# Side-chain replacements in a minibinder for a bacterial 8-oxo-dGTP diphosphatase

The starting design is a helical minibinder of 64 residues, modelled against a bacterial 8-oxo-dGTP diphosphatase. All structures and binding effects described here are computed, not measured.

Target sequence: MNDLANTGKRLLLVAACALVDTDGRVLLAQRPEGKQFAGLWEFPGGKVEPGETPEQCIIRELHEEIGIETDIPCLAPLTFASHSYDDFHLLMPLFVCRRFRGIAQPREGQALKWVRPREMRDYPMPPADAPLIPFLIDLL

Starting design: SAALDALIEALIDVAEEKGKENLEEVVEANASFFKEYPKLKSEFIKKIKENKDAALEFLKKYLQ

Here is the predicted structure of the unmutated complex.
């Protein structure tokens, strides 16, 4: 429900996913050369499109971005980022997924890295993603 | 593709609604966003000064 024209501030709903491997590492994806903000690391995910739930968005984005398959019951909500800008407000739920199929492949030219939660702070991340790290450290 | 692409897409929508003649106003009205992304800010302002018609296409390239 994104009624920006009537409220004066756009709501941006973005779903993100922390994939957790059997060793407790979390997958981060680095924005590739040629894109703006190249070099920043982020959780996989994307904008929730009309007609889909945040969970459906994650399933679509994991497949598109890195070739990973999973199921809605395997997505556990952990926390969310909530960040105001002048004309829009970002709301970004973060799901945790420990059960998935396939091997993560960089389908969009990104670098992929499985990172220990306590080491994630060594990776430059966007302002919306970085504050989520402590929740993952506490969980894992 | 995470929050950055969604934010850039939303900024493009605002810029299209305001029109090419008001793009500097878009930068001013979204100062808190551009404070976090100063490289994008400087490149967008440069494009506005060079060719207003091309400035929106510049932003759209960040989504590709």
């Amino acid at each position: 429900m994104n009624d920006l024209a009537n409220t004066g501030k756009r709501l941006l709903l973005v779903a993100a996913c922390a994939l957790v491997d059997t060793d407790g590492r979390v997958l981060l994806a680095q924005r590739p050369e040629g894109k703006q903000f190249a070099g920043l690391w982020e959780f996989p995910g994307g904008k929730v499109e009309p007609g889909e739930t945040p969970e459906q968005c994650i399933i679509r984005e994991l497949h598109e971005e890195i070739g990973i398959e999973t199921d809605i019951p395997c997505l556990a909500p952990l926390t969310f980022a909530s960040h105001s800008y002048d004309d829009f407000h970002l709301l970004m739920p973060l799901f945790v997924c420990r059960r998935f199929r396939g091997i993560a492949q960089p389908r969009e030219g990104q670098a992929l890295k499985w990172v220990r939660p306590r080491e994630m702070r060594d990776y430059p991340m966007p302002p919306a993603d970085a504050p989520l790290i402590p929740f993952l450290i506490d969980l894992l | 593709s995470a929050a950055l692409d969604a934010l850039i897409e939303a900024l493009i929508d605002v810029a299209e609604e305001k029109g090419k003649e008001n793009l500097e106003e878009v930068v001013e009205a979204n100062a808190s966003f551009f404070k976090e992304y100063p490289k994008l800010k400087s490149e967008f302002i440069k494009k506005i000064k060079e060719n207003k018609d091309a400035a929106l296409e510049f932003l759209k390239k960040y989504l590709q």

The binder's N-terminus sits beside target E42 and G46. Its first helix lies along target L12, F37, Y85, F88 and L90, with salt bridges to R10, R31 and K47. Binder residues 30–36 meet the target's Y85–D87 loop, while binder Y37, L40 and Y62 reach the loop bearing Q36 and F37. Each step is compared with the baseline, the best design up to that point.

## 1. D5E+S32N+F33Y

The call for D5E+S32N+F33Y is that predicted binding falls sharply. In the baseline, binder D5 pairs with target R31, S32 hydrogen-bonds to target D86, and F33 rests against target Y85 and F88. The replacements are chemically conservative, but each enlarges a contacting residue, which may spoil the fit. The variant has no reliable placement, and the baseline stays.

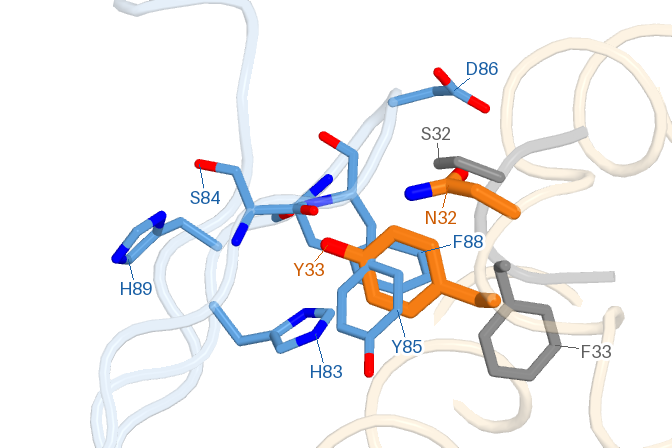
S32N and F33Y are overlaid on the earlier pose near target Y85, D86 and F88, with old side chains gray, new ones orange and target residues blue. The close-ups each come from a single predicted structure, whose polar contacts are dashed; a bond that most other predictions lack is treated as absent in the text.

## 2. V14Y+A29K+E36H

Given V14Y+A29K+E36H, the model expects diminished binding. Binder Y14 gains contact with target D87, and K29 only grazes target D86. Binder H36 still touches target P127 but lacks the hydrogen bonds that E36 makes to target H83 and Y85. Binder N30 also loses its bond to target D87. These polar losses plausibly outweigh the added packing, and the set is dropped.

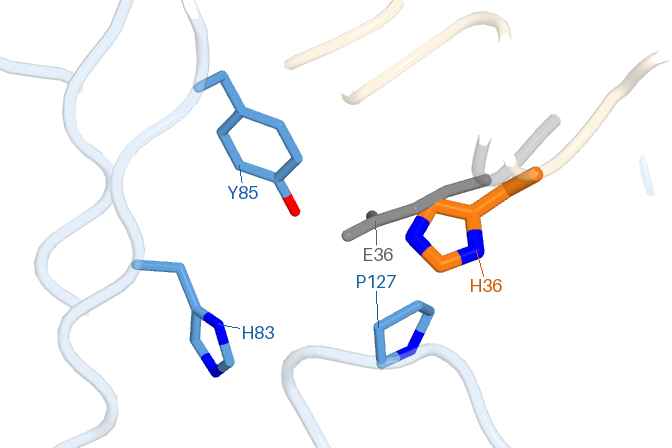
E36H is shown with target H83, Y85 and P127.

## 3. A3Q+A29L

Under A3Q+A29L, interaction with the target is predicted to be strongly disfavoured. Binder A3 originally sits against target L90, while A29 is peripheral. A longer, polar glutamine may suit that nonpolar contact poorly, but the variant's position is too uncertain to tell. Neither replacement is kept.

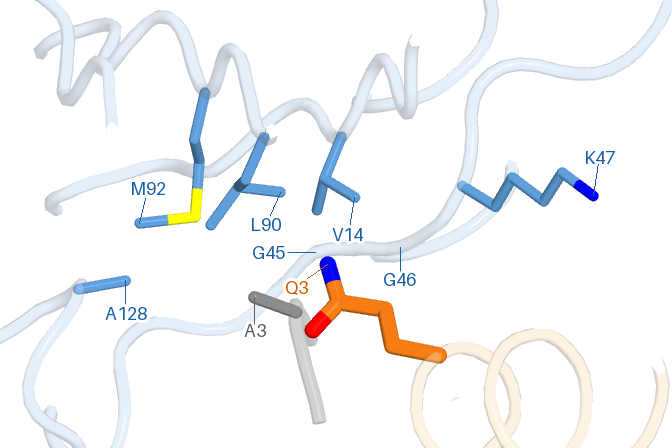
A3Q is overlaid on the earlier pose near target V14, L90 and M92.

## 4. A2S+A6P+L7W

For A2S+A6P+L7W, predicted binding is down. In the baseline, binder A2 touches target E42, A6 makes little contact, and L7 nestles among target L12, Y85 and F88. Proline could distort the first helix and tryptophan could overfill the leucine's site, although no dependable pose emerges to test either idea. The baseline is unchanged.

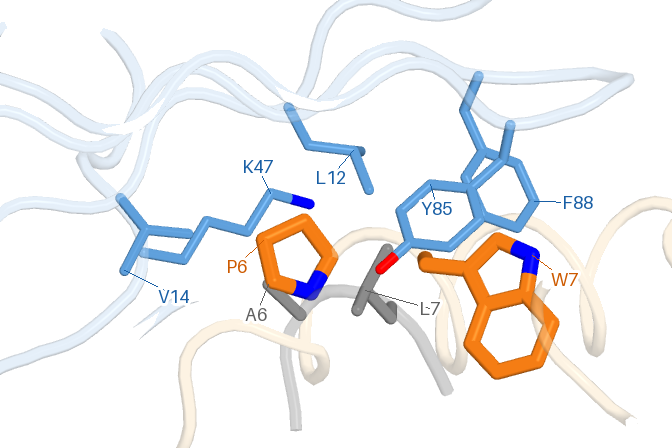
L7W and A6P are overlaid on the earlier pose near target L12, K47, Y85 and F88.

## 5. A2I+L40H

Given A2I+L40H, the model expects weaker binding. Binder position 2 acquires a branched side chain beside target E42, and binder position 40 becomes more polar where it meets target F37. Either could be costly, but the model cannot place the variant with confidence. Both are discarded.

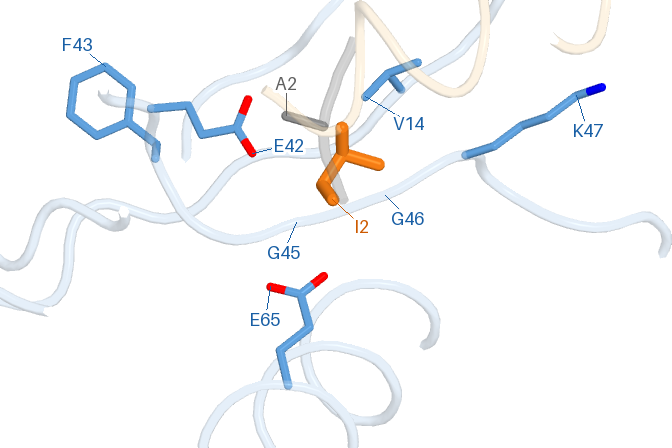
A2I is shown with target E42, G45 and G46.

## 6. L7H+A29G+N30Q

Under L7H+A29G+N30Q, the predicted interaction is disfavoured. Histidine brings polarity to the hydrophobic site of binder L7, glycine may loosen the second helix, and glutamine lengthens the amide with which binder N30 bonds to target D87. The pose is unresolved, so these remain possible causes only. The baseline stays.

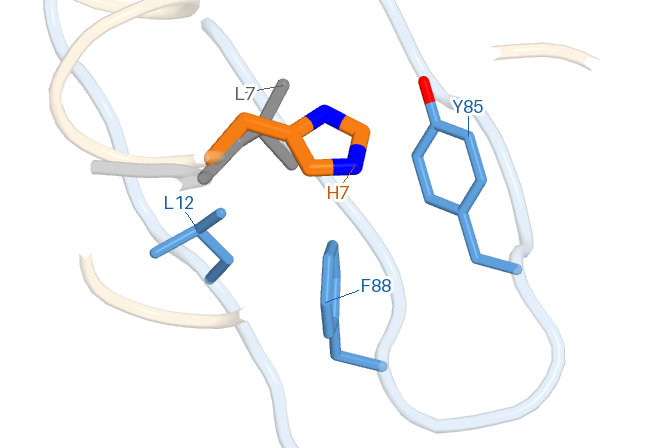
L7H is shown with target L12, Y85 and F88.

## 7. A29S+A31P

The call for A29S+A31P is that predicted binding is up. Binder S29, like the alanine, scarcely reaches target D86 and D87. Binder P31 lies against target D86, replacing the backbone hydrogen bond made by A31. Around it, binder N30 gains contact with D86 and F33 gains a backbone bond to it, while S32 loses its bond to the D86 backbone.

Proline is often well tolerated at the start of a helix and may stiffen the third helix here, although its effect is not isolated. Both replacements enter the baseline.

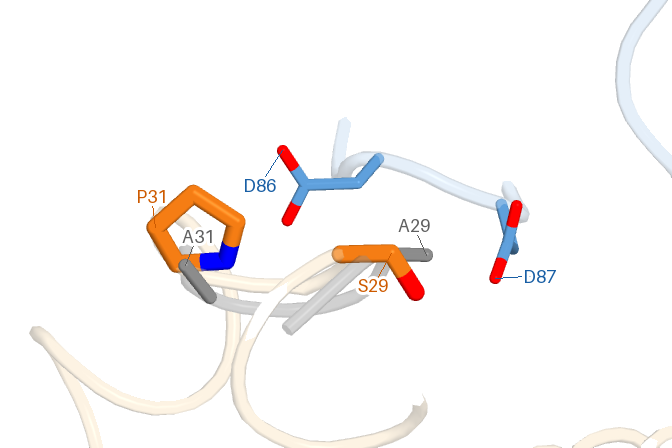
A29S and A31P are shown with target D86 and D87.

## 8. L7M+L40F+Y62V

Given L7M+L40F+Y62V, the model expects improved binding. Binder L7 touches target Y85 and F88 in the current baseline, and M7 reaches target L12 as well. Binder F40 keeps the contact with target F37 and adds Q36. Binder V62 meets target Q36 and F37, whereas the tyrosine lies along G34, K35 and Q36.

Elsewhere, binder L11 gains contact with target F88 and S32 with target Y85. Binder F33 loses F88, and the new D86 contacts from step 7 disappear. A flexible methionine and fuller nonpolar cover of target F37 may together explain the gain. All three are carried forward.

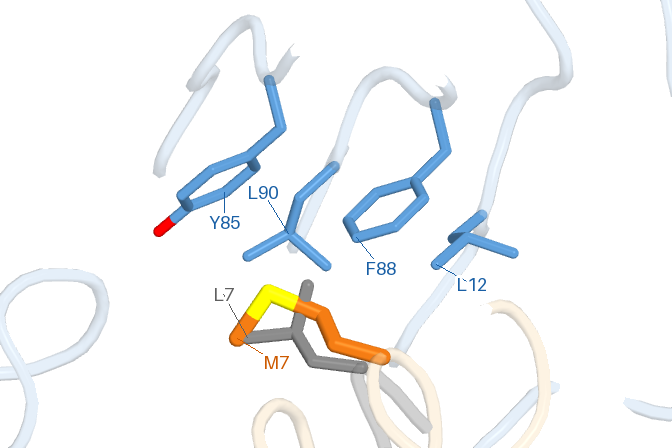
L7M is shown with target L12, Y85, F88 and L90.

## 9. L4I+K61E

Under L4I+K61E, the predicted interaction is favoured. Binder I4 retains the leucine's contacts with target R31 and F37 and adds P126. Binder E61 brushes target Q36, whereas the lysine has no persistent partner. Isoleucine's shape or the reversed surface charge could be responsible, and the pair joins the baseline.

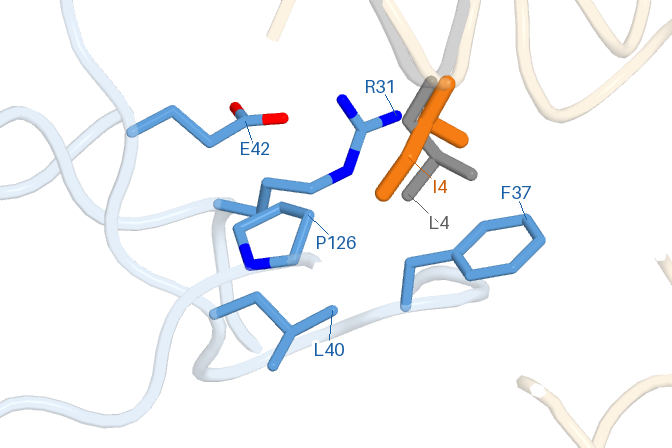
L4I is shown with target R31, F37 and P126.

## 10. A2P+D5N+N30L

For A2P+D5N+N30L, predicted binding drops steeply. Binder A2, now against target G45, becomes a rigid proline. D5N removes the charge that pairs with target R31, and N30L removes the amide that bonds to target D87. Losing these polar anchors is a plausible cause, but no trustworthy pose is obtained. The set is dropped.

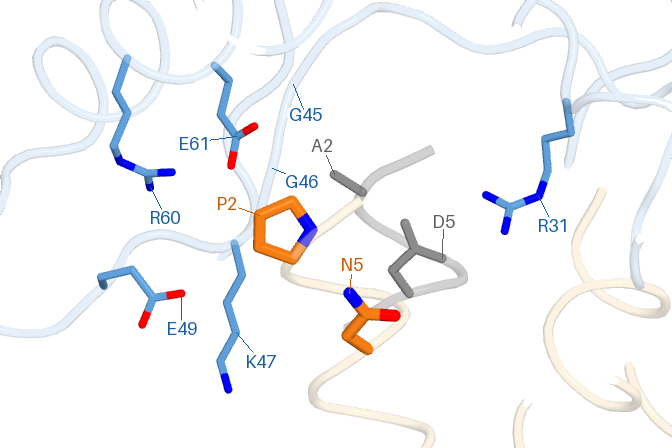
A2P and D5N are overlaid on the earlier pose near target R31, G45 and G46.

## 11. I4L+S29A+E61K

Given I4L+S29A+E61K, the model expects diminished binding. These reversions undo step 9 and part of step 7. Binder L4 touches the same target residues as I4, including P126, so that contact alone does not explain step 9. Binder A29 remains peripheral, K61 loses the faint contact with target Q36, and F58 loses its backbone bond to Q36. The contacts account for little else, and the baseline keeps I4, S29 and E61.

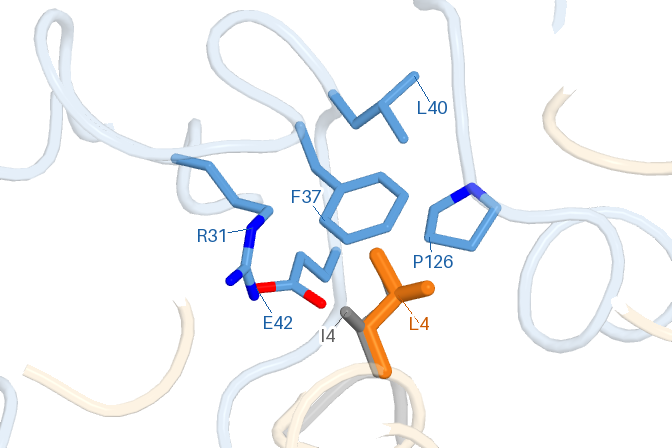
I4L is shown with target R31, F37 and P126.

## 12. A3E+V62N

Under A3E+V62N, interaction is predicted to be disfavoured. Binder E3 extends beyond target L90 to M92 and P126 and makes a backbone bond to target E42, but its carboxylate lies close to those of E42 and D129. Binder N62 bonds to target R31 and Q36 while giving up the valine's contact with F37. Binder S1 and F58 lose their backbone bonds, and the salt bridge to target R10 moves from binder D13 to E17.

Charge repulsion and lost nonpolar contact may outweigh the new hydrogen bonds. Neither replacement is kept.

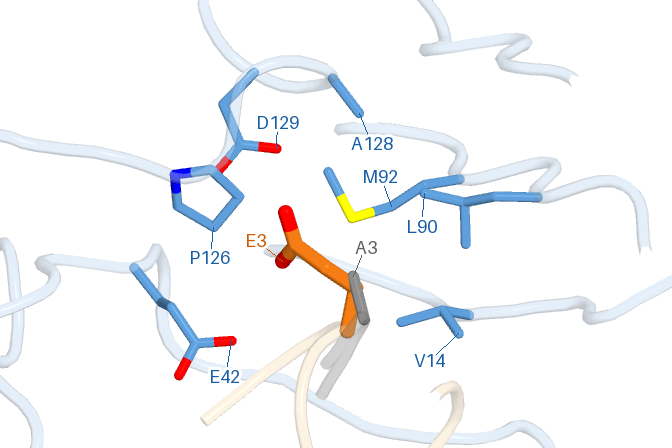
A3E is shown with target E42, L90, M92, P126 and D129.

## 13. S1I+F58T

The call for S1I+F58T is that predicted binding is far down. In the baseline, binder S1 and F58 lie against target E42 and Q36, respectively, each with a backbone hydrogen bond. Isoleucine may crowd the N-terminus, while threonine removes an aromatic ring that may support both fold and interface. The variant's placement is uncertain, and the baseline stays.

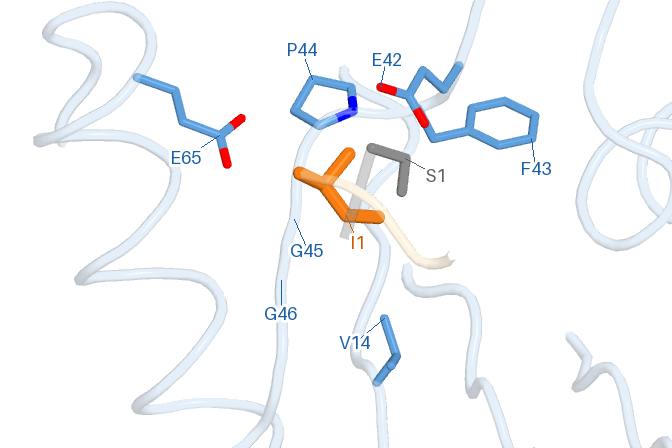
S1I is shown with target E42, G45 and E65.

## 14. A2R+A3I+S32E

Given A2R+A3I+S32E, the model expects much weaker binding. Binder R2 forms salt bridges with target E61, E65 and E108, and I3 extends from target L90 to M92 and P126. Binder E32, however, keeps only the contact with target Y85 and loses the serine's hydrogen bonds to D86. Binder E36 loses its bond to Y85 too.

An acid beside target D86 may unsettle this patch, or the enlarged N-terminal residues may shift the first helix. The new salt bridges do not rescue the prediction, and the set is discarded.

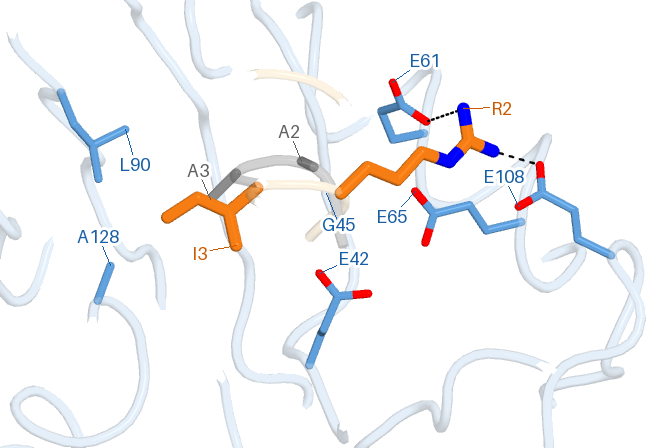
A2R and A3I are shown with target E42, E61, E65, L90 and E108.

## 15. S1T+D13A

Under S1T+D13A, the predicted interaction is strongly disfavoured. Binder T1 only skims target E42 and loses the serine's backbone bond. Binder A13 cannot form the salt bridge to target R10, and F58 loses its bond to target Q36. As in step 13, branching at position 1 may fit poorly, though the lost charge pair could matter as much. The baseline is unchanged.

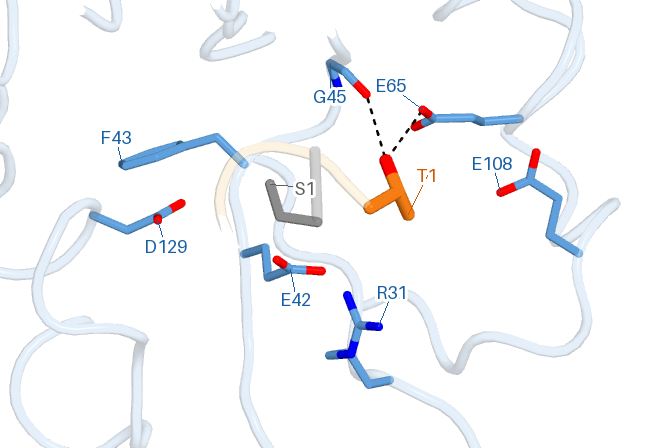
S1T is shown with target R31, E42 and G45.

## 16. A2F+V14Y+N30L

For A2F+V14Y+N30L, predicted binding falls heavily. Aromatic rings replace binder A2, against target G45, and binder V14, against target D87. N30L again removes a hydrogen bond partner for D87. Crowding and lost polar contact are both plausible, but the model settles on no pose. None is kept.

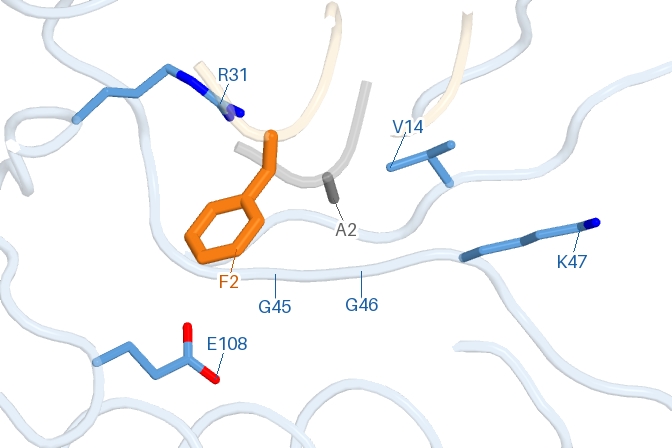
A2F is overlaid on the earlier pose near target G45, G46 and K47.

## 17. A6R+F58Q

Given A6R+F58Q, the model expects greatly diminished binding. Binder A6 rests against target K47, where arginine would add bulk and like charge. F58Q removes the ring beside target Q36, as step 13 does. Without a reliable pose the cause stays open, and both replacements are dropped.

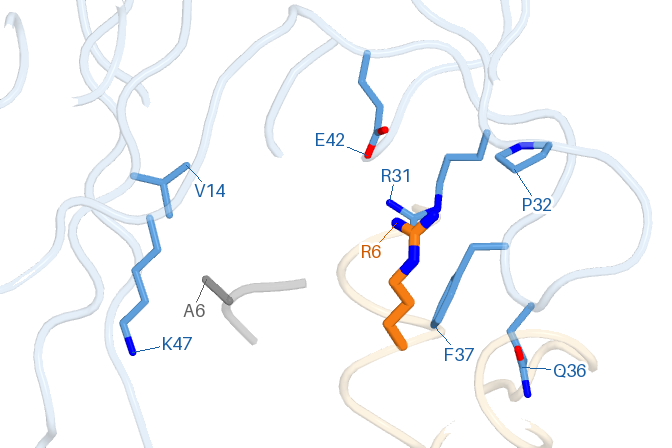
A6R is overlaid on the earlier pose near target R31, E42 and K47.

## Final design

The best design is that of step 9, carrying L4I+L7M+A29S+A31P+L40F+K61E+Y62V. Its predicted binding is far better than that of the start, and its interface is modelled with confidence.

Final sequence: SAAIDAMIEALIDVAEEKGKENLEEVVESNPSFFKEYPKFKSEFIKKIKENKDAALEFLKEVLQ

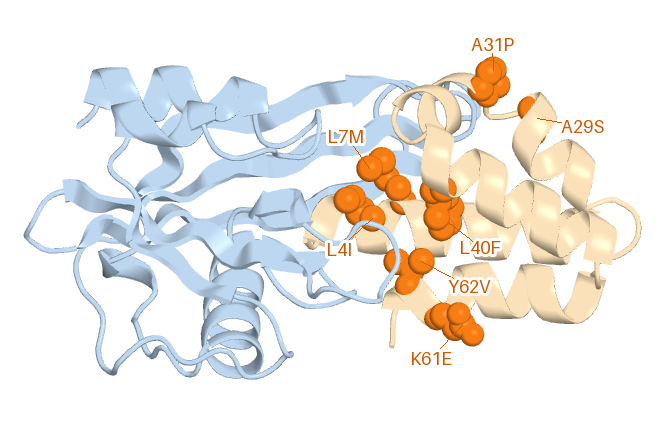
The final complex is shown with the target pale blue, the binder pale orange and side chains that differ from the start as orange spheres.

## What the target favours

Every step combines replacements, so preferences at single positions are inferences. The predictions favour a first helix that begins with small residues: binder S1, A2 and A3 beside target E42, G45 and L90, and A6 beside target K47. Nonpolar binder M7, A10 and L11 cover the target patch of L12, Y85 and F88. Binder I4, I8, Y37, F40 and V62 surround target F37, with F58 against Q36.

The favoured polar contacts pair binder acids D5, E9 and D13 with target R31, K47 and R10. At the target's Y85–D87 loop, the predictions favour short, neutral hydrogen-bonding residues at binder positions 30 and 32, proline between them, and glutamate at 36.

They argue against enlarging binder positions 1–3, placing tryptophan or histidine at 7, putting polar side chains at 40 or 62, and removing the ring at 58. Like charges near target E42, D129, D86 or K47 also appear best avoided, even when the variant gains contacts elsewhere.